# Reshaping a minibinder for a CE9 protein

The target is an Actinomycetes protein of carbohydrate esterase family CE9, possibly a single domain of it. Its site is an exposed strand edge flanked by a helix and loops.

Target sequence: MSGYIDIHSHGGGGFTFGVSVEESIGAARAQHAHGTVAIIGSLVTSPVLTLEQQLGIMREAMAAEPLIVGAHLEDPFLAPERKGAHAPELLEVPSPARVDDLIAAGEGVLRQITIAPELPGALEAIATFRRRA

Starting minibinder, 79 residues: RRYLPIDDPDRPGSRSVMATAAEALRLLDENNIRLPPALARALRALAGAIVLVRVTRRRDRRGRPVVDVRVQAIIFFPQ

The predicted pose of the binder on its target:
């Protein structure tokens, strides 16, 4: 069967990835109805759930729903002048300790991370992520 | 190069492309888009890494055309 793989989706059908297992499965199934056969769910930091908690939720959802093939961390390493859906106080500068924490929390589920390369520490962080990929 | 759209409903008029950092530098140069020095240095250091480049064309308060560039490195974990 042919279809599309979506590597940047926050949700679908009124559901959001990373909020709960049920919502993550709902988001994946809504995307599947539009022809997507594999989904990497994009996560953003929030005041309610840490990225580590969201990665755990996505790991559990992935175990229950084969359409979900992993998670993408869209933040926390965004340039500070972006305001869209991201709360700027939750954005971070990458440190070695934070990079290690996210890699550990993402074991088995993290498939993609984006990072603004001009941030202090970003080139070292990118090198660490690439070694672990 | 395949374009993978990165939708941003809060930023109409922006165009995005996924490329290697080296290709992104070439494309920006060919379009006479000047980068902040820190970003240019980072892209040169990343050569073969995959980046998402977003170009936003707008006008400043005097009506002059301005180009804003945002770059994100994308790292894939195949497992």
């Amino acid at each position: 069967m042919s279809g599309y793989i979506d590597i940047h989706s926050h949700g679908g059908g009124g559901f959001t990835f990373g909020v709960s297992v049920e919502e993550s499965i709902g988001a994946a199934r809504a995307q599947h109805a539009h022809g997507t056969v594999a989904i990497i769910g994009s996560l953003v930091t929030s005041p309610v759930l840490t990225l580590e908690q969201q990665l755990g939720i996505m790991r559990e959802a992935m175990a229950a729903e084969p359409l979900i093939v992993g998670a993408h961390l869209e933040d926390p390493f965004l340039a500070p002048e972006r305001k869209g859906a991201h709360a700027p106080e939750l954005l971070e500068v990458p440190s070695p300790a934070r990079v290690d924490d996210l890699i550990a929390a993402g074991e088995g589920v993290l498939r993609q991370i984006t990072i603004a390369p001009e941030l202090p520490g970003a080139l070292e962080a990118i090198a660490t992520f690439r070694r672990r990929a | 190069r395949r374009y993978l759209p990165i939708d941003d409903p809060d930023r109409p008029g922006s165009r995005s492309v996924m490329a290697t950092a080296a290709e992104a530098l070439r494309l920006l140069d060919e379009n006479n888009i000047r980068l902040p020095p820190a970003l240019a240095r980072a892209l040169r250091a990343l050569a073969g890494a995959i980046v998402l480049v977003r170009v936003t064309r707008r006008r400043d308060r005097r009506g002059r055309p301005v180009v804003d560039v945002r770059v994100q490195a994308i790292i894939f974990f195949p497992q």

The binder's third strand pairs with that edge: Ala73, Ile75 and the loop residue Phe77 form backbone hydrogen bonds with target Ile115, Ile113 and Arg111, respectively. Its second helix rests against target Pro117, Glu118, Leu123 and Ile126.

Every structure and binding effect here is computed rather than measured. Each trial changes the current lead, the best binder so far.

## Trial 1

Does Asp7 to His strengthen or weaken the predicted complex?

Result: It does neither, and the current lead stays. Neither side chain makes lasting contact with the target from this binder loop.

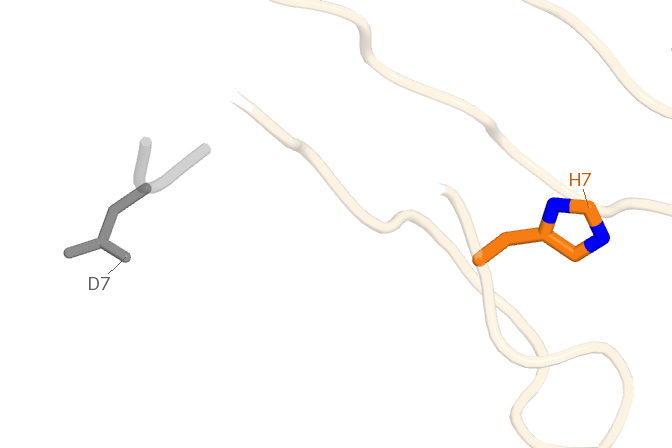
Asp7 to His, superimposed, with old side chain gray and new orange; target residues, blue elsewhere, are too distant to draw. Only one of the repeated predictions is pictured each time, with dashes for its possible hydrogen bonds; only those that persist from model to model count as bonds in the text.

## Trial 2

Is Pro78 to Val likely to strengthen binding?

Result: No, it is predicted to be neutral and is dropped. Valine loosens this loop position's contact with target Ala133, while binder Phe76 gains one with target Ile7, perhaps compensating.

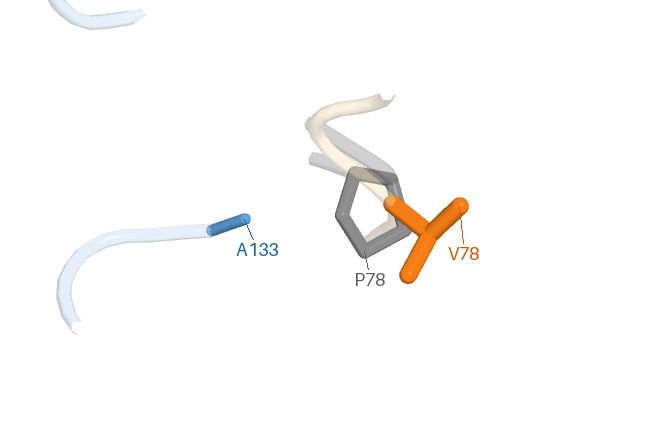
Pro78 to Val beside target Ala133.

## Trial 3

Is the Asp10 to Glu variant predicted to bind more strongly?

Result: No, it appears comparable and is set aside. The loop side chain grows longer and keeps its charge, but still finds no steady target partner.

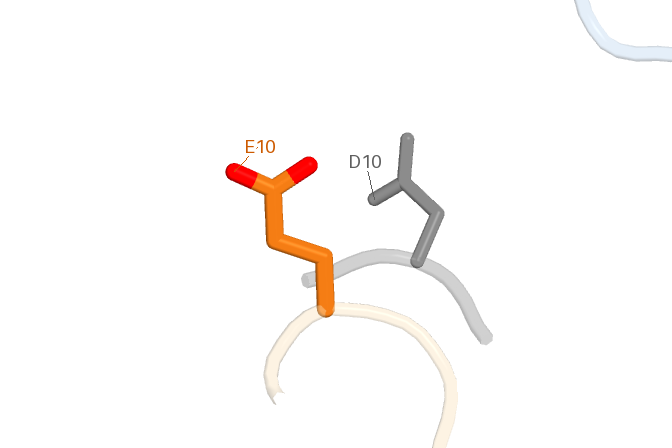
Asp10 to Glu, superimposed, with no target residue nearby.

## Trial 4

Are Leu4 to Val, Ile6 to Leu, Ala42 to Phe and Ile75 to His together a help, a hindrance or neither?

Result: A large predicted hindrance, and none is kept. The variant cannot be placed reliably on the target.

In the current lead, loop residues Leu4 and Ile6 lack steady target contacts, Ala42 touches target Pro117, and Ile75 nestles among target Ile113, Ile115, Ile126, Phe129 and Arg130. Polar histidine may suit that largely hydrophobic pocket poorly, and phenylalanine may crowd the proline, but neither effect is isolated.

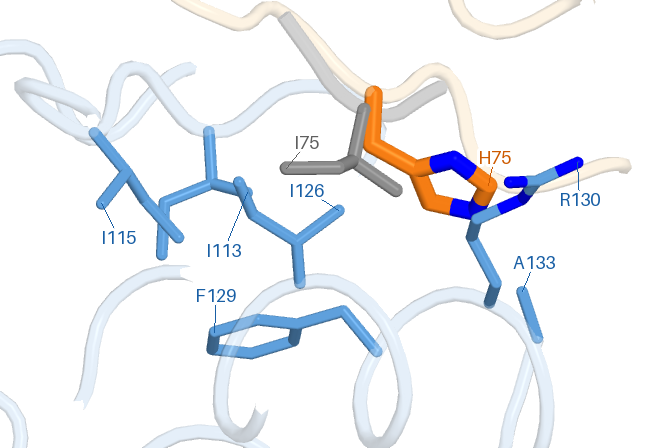
Ile75 to His among target Ile113, Ile115, Ile126 and Phe129.

## Trial 5

How do Leu39 to Lys, Ile75 to Pro, Phe77 to Tyr and Gln79 to Leu alter recognition of the target?

Result: Predicted recognition worsens, so the current lead stays. No dependable binding arrangement emerges.

Beforehand, Leu39 touches target Glu118, Phe77 lies against target Leu110 and Phe129, and Gln79 grazes target Arg111. Proline lacks the backbone amide hydrogen, so position 75 could lose its pairing with target Ile113, though any of the changes may contribute.

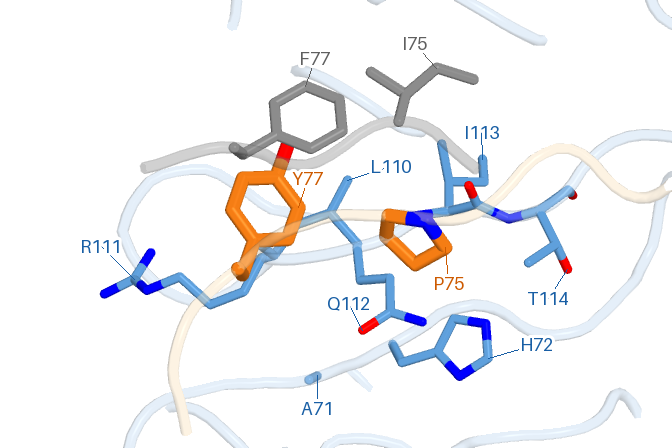
Phe77 to Tyr and Ile75 to Pro, overlaid on the earlier pose near target Leu110 through Thr114.

## Trial 6

Does Ile74 to Ala improve predicted binding, or is it a liability?

Result: Neither, and it is not kept. Isoleucine lies across target Gln112 and Thr114, which alanine only brushes, and binder Val71 loses contact with target Pro117. Isoleucine's bulk apparently brings little net benefit at this strand position.

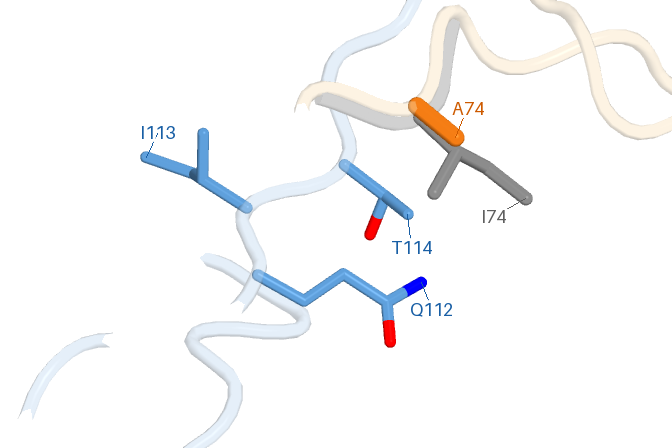
Ile74 to Ala opposite target Gln112, Ile113 and Thr114.

## Trial 7

Does Ile74 to Val strengthen or weaken the modelled complex?

Result: It strengthens it, and Val74 enters the current lead. Valine preserves the contacts with target Gln112 and Thr114, although binder Leu39 parts from target Glu118. Branched like isoleucine but one carbon smaller, valine may fit more comfortably while retaining the packing and strand preference that alanine gives up.

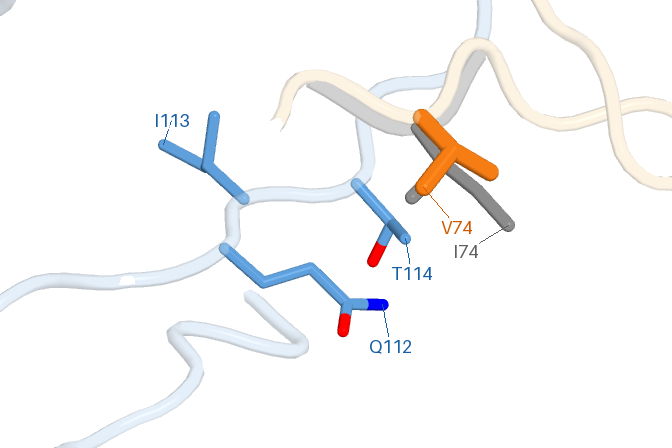
Ile74 to Val opposite target Gln112, Ile113 and Thr114.

## Trial 8

Is a variant with Arg26 to Glu, Gly48 to Asp, Leu52 to Glu and Gln72 to Arg predicted to bind more strongly?

Result: Yes, it appears to, and all four are carried forward. Where Gly48 only skims target Arg130 from a loop, Asp48 forms a salt bridge. Arg72 keeps glutamine's contact with target Thr114, reaches target Leu78 and forms a salt bridge with target Glu74.

Positions 26 and 52, in the binder's first helix and second strand, stay off the interface. Binder Leu39 regains target Glu118, while Pro78 loses target Ala133. Complementary charges plausibly explain the gain, but no single change can be credited.

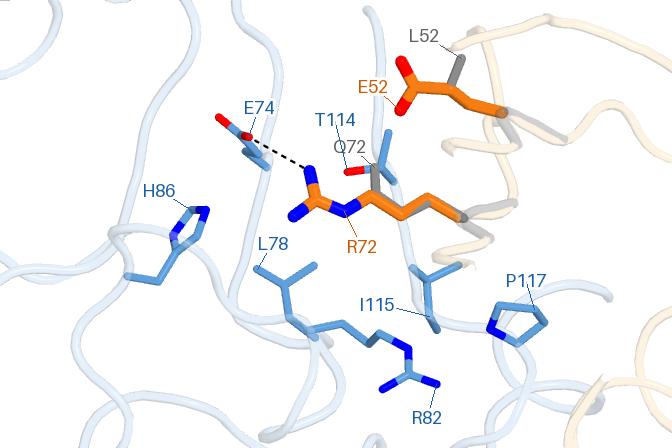
Gln72 to Arg and Leu52 to Glu, with target Glu74, Leu78 and Thr114.

## Trial 9

What is your verdict on Val17 to Phe: help, hindrance or neither?

Result: A predicted help, and Phe17 joins the current lead. Neither residue steadily touches the target from the binder's first strand, and Ile75 loses its packing against target Ile113. The contacts do not explain the gain.

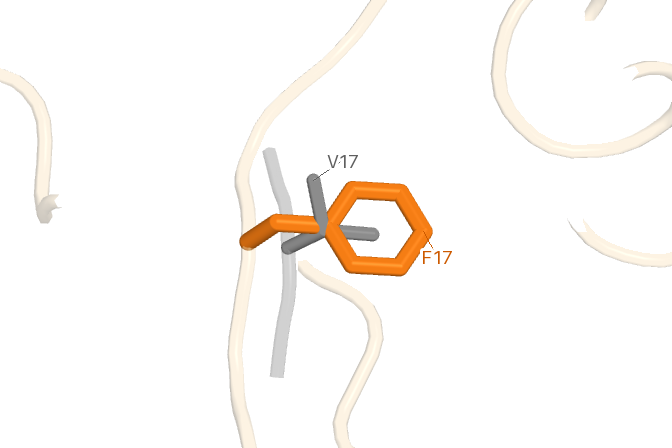
Val17 to Phe, with no target residue nearby.

## Trial 10

How does Pro5 to Val alter recognition?

Result: Modelled recognition worsens, so proline stays. This loop position is off the interface either way. Binder Arg11 and Arg72 even gain polar contacts with target Lys83 and Glu81, respectively, leaving the loss unexplained; proline's rigidity may matter.

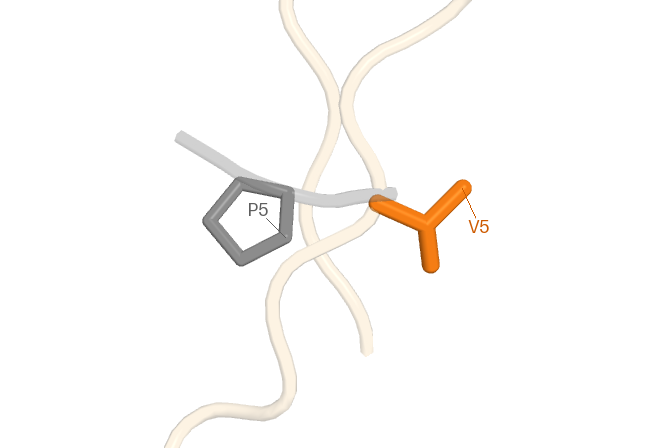
Pro5 to Val, superimposed, with no target residue nearby.

## Trial 11

Does Ile75 to Leu improve binding, or is it a liability?

Result: It is a severe predicted liability and is discarded. Leucine keeps the backbone bond to target Ile113 and the contacts with target Ile126, Phe129 and Arg130, even adding packing against Ile113. Those contacts do not account for the drop. Isoleucine's branching next to the backbone may better suit both strand and pocket.

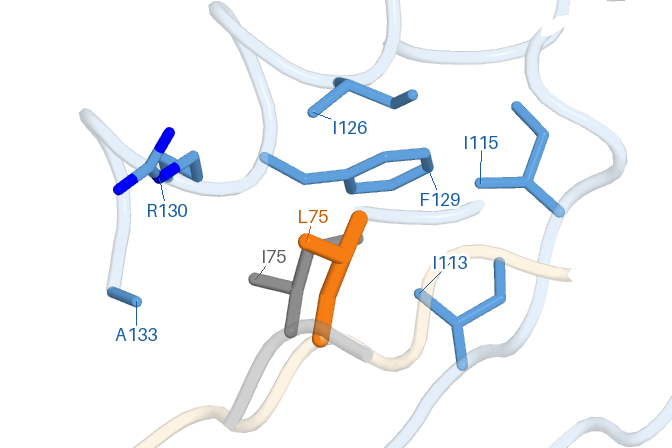
Ile75 to Leu among target Ile113, Ile126, Phe129 and Arg130.

## Trial 12

Do Ala49 to Val, Arg70 to His, Val71 to Ile and Phe77 to Met strengthen or weaken the predicted complex?

Result: They weaken it, and none is kept. Arg70 by now forms a salt bridge with target Asp75, which histidine exchanges for contact with target Arg82. Ile71 loosens against target Pro117, and Met77 loses target Ile113 and Arg132, while position 49 still touches target Arg130. Lost charge pairing and poorer packing may both contribute.

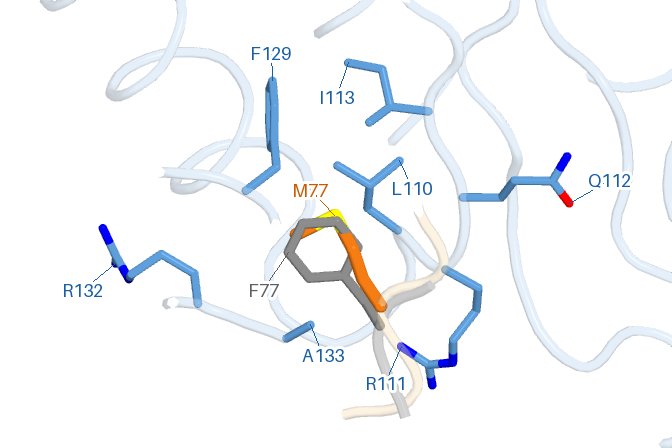
Phe77 to Met near target Leu110, Ile113, Phe129 and Arg132.

## Trial 13

Is Val74 to Ile likely to strengthen binding?

Result: No, it is expected to weaken it, so valine stays. Isoleucine holds target Gln112 but loses Thr114, and binder Ala73 slips from target Ile126. As in trial 7, the extra carbon seems unwelcome.

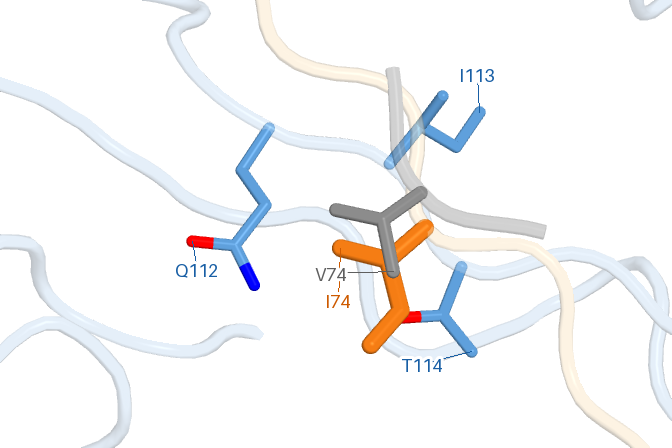
Val74 to Ile opposite target Gln112, Ile113 and Thr114.

## Trial 14

Is the Ala45 to Phe variant predicted to bind more strongly?

Result: No, it appears to bind more weakly and is dropped. Both side chains meet target Leu123 from the binder's second helix, so the contacts show no clear cause. The ring may be too bulky where a methyl group suffices.

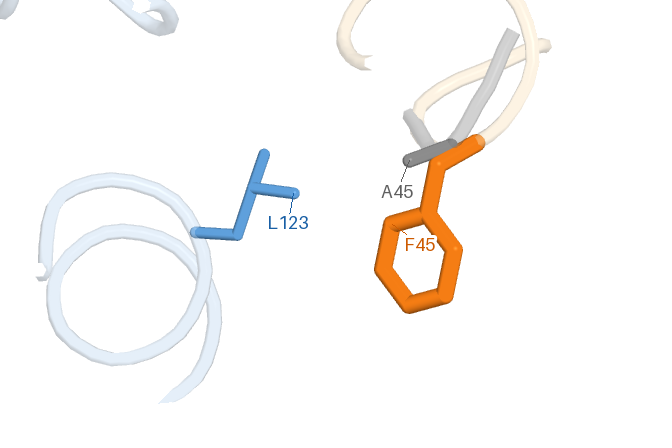
Ala45 to Phe beside target Leu123.

## Trial 15

Would you call Ala42 to Leu, Arg70 to Tyr, Ala73 to Met and Phe77 to Tyr a help, a hindrance or neither?

Result: A major predicted hindrance, and the current lead stands. The variant's position on the target is uncertain.

Tyrosine cannot reproduce Arg70's salt bridge with target Asp75, and at 77 it brings a hydroxyl into mostly nonpolar surroundings. Enlarging Ala42 and Ala73 may crowd target Pro117 and Ile126. These possible causes cannot be separated.

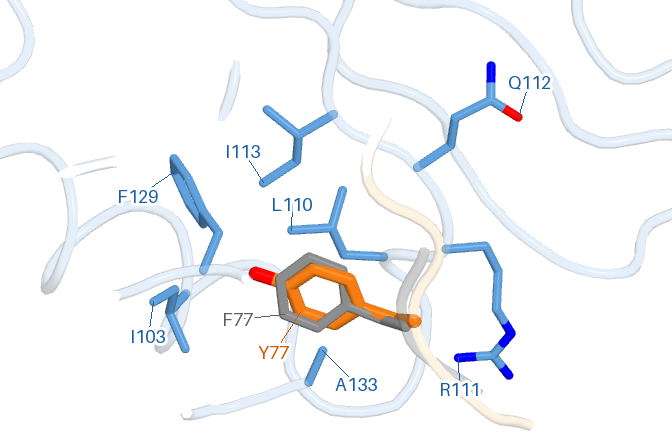
Phe77 to Tyr near target Leu110, Ile113 and Phe129.

## Trial 16

How do Arg72 to Gln, Ala73 to Ile, Val74 to Ser and Phe77 to Met alter recognition?

Result: Computed recognition worsens, and all are dropped. Arg72 now pairs with target Asp75, a salt bridge that glutamine forfeits. Ile73 adds packing against target Ile115, and Ser74 hydrogen-bonds to target Gln112 and Thr114. Met77 trades target Arg132 for Gln112, and binder Leu46 loses target Ile126. Together, the gains apparently fail to offset the losses.

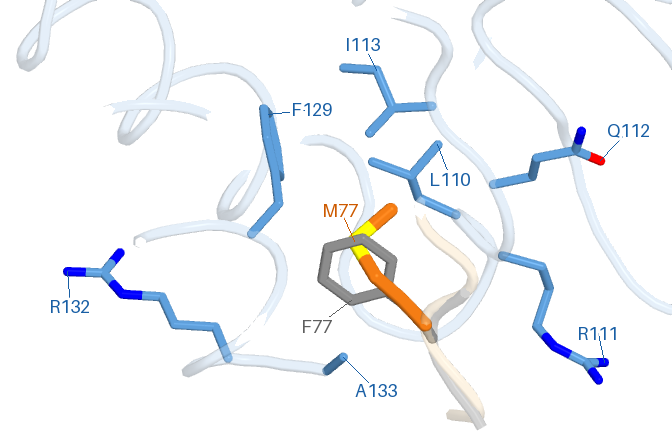
Phe77 to Met near target Gln112, Phe129 and Arg132.

## Trial 17

Do Arg2 to Lys, Arg70 to Tyr, Ala73 to Leu and Gln79 to Lys improve binding, or are they a liability?

Result: They are a large predicted liability, and none is adopted. Tyr70 rests on target Arg82 instead of pairing with target Asp75, and Lys79 loses glutamine's hydrogen bond to target Arg111. Leu73 adds packing against target Ile115, but neighbouring Val74 loses target Thr114. Position 2 remains off the interface. The missing polar links are plausible, unproven causes.

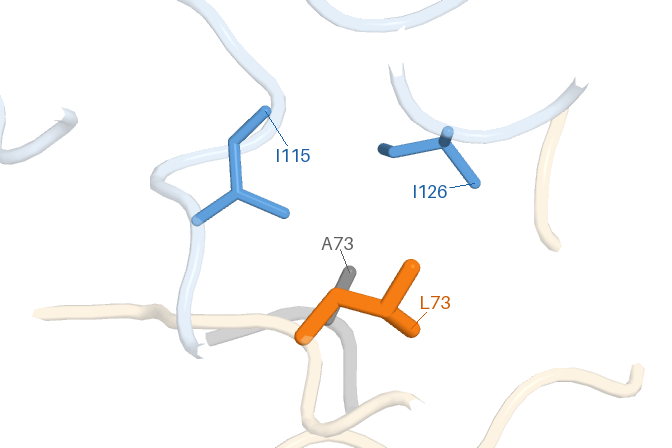
Ala73 to Leu beside target Ile115 and Ile126.

## Trial 18

Does Arg70 to Ala strengthen or weaken the modelled complex?

Result: It weakens it greatly, so arginine stays. Alanine touches target Arg82 but cannot form the salt bridge with target Asp75. This isolated change suggests that the charge pair matters, consistent with the losses in trials 12, 15 and 17.

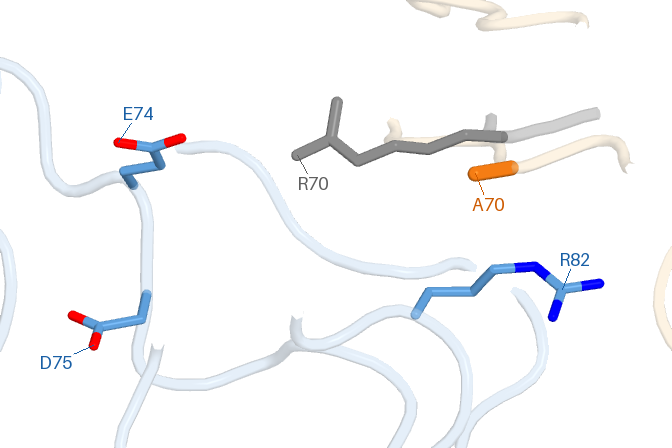
Arg70 to Ala near target Glu74, Asp75 and Arg82.

## What this target wants

The best design comes from trial 9 and is predicted to bind far better than the start. It carries Val17 to Phe, Arg26 to Glu, Gly48 to Asp, Leu52 to Glu, Gln72 to Arg and Ile74 to Val.

Final sequence: RRYLPIDDPDRPGSRSFMATAAEALELLDENNIRLPPALARALRALADAIVEVRVTRRRDRRGRPVVDVRVRAVIFFPQ

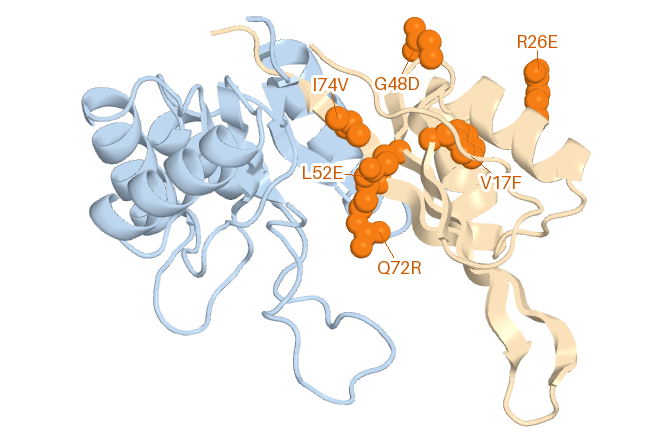
The final complex, with target pale blue, binder pale orange and changed side chains as orange spheres.

The predictions favor a binder that pairs its backbone with the target's strand edge through positions 73, 75 and 77. They prefer isoleucine at 75, against the target helix, and compact, branched valine at 74. Arginine at 70 complements target Asp75.

Arginine at 72, alanine at 42 and 73, and phenylalanine at 77 also appear favored, though only through grouped changes. Phe17 helps for unexplained reasons, while Asp48's role is uncertain because its salt bridge is absent from the final model.

The predictions argue against removing Arg70, replacing Ile75 even with leucine, putting a bulky ring at 45, or exchanging Pro5 for valine.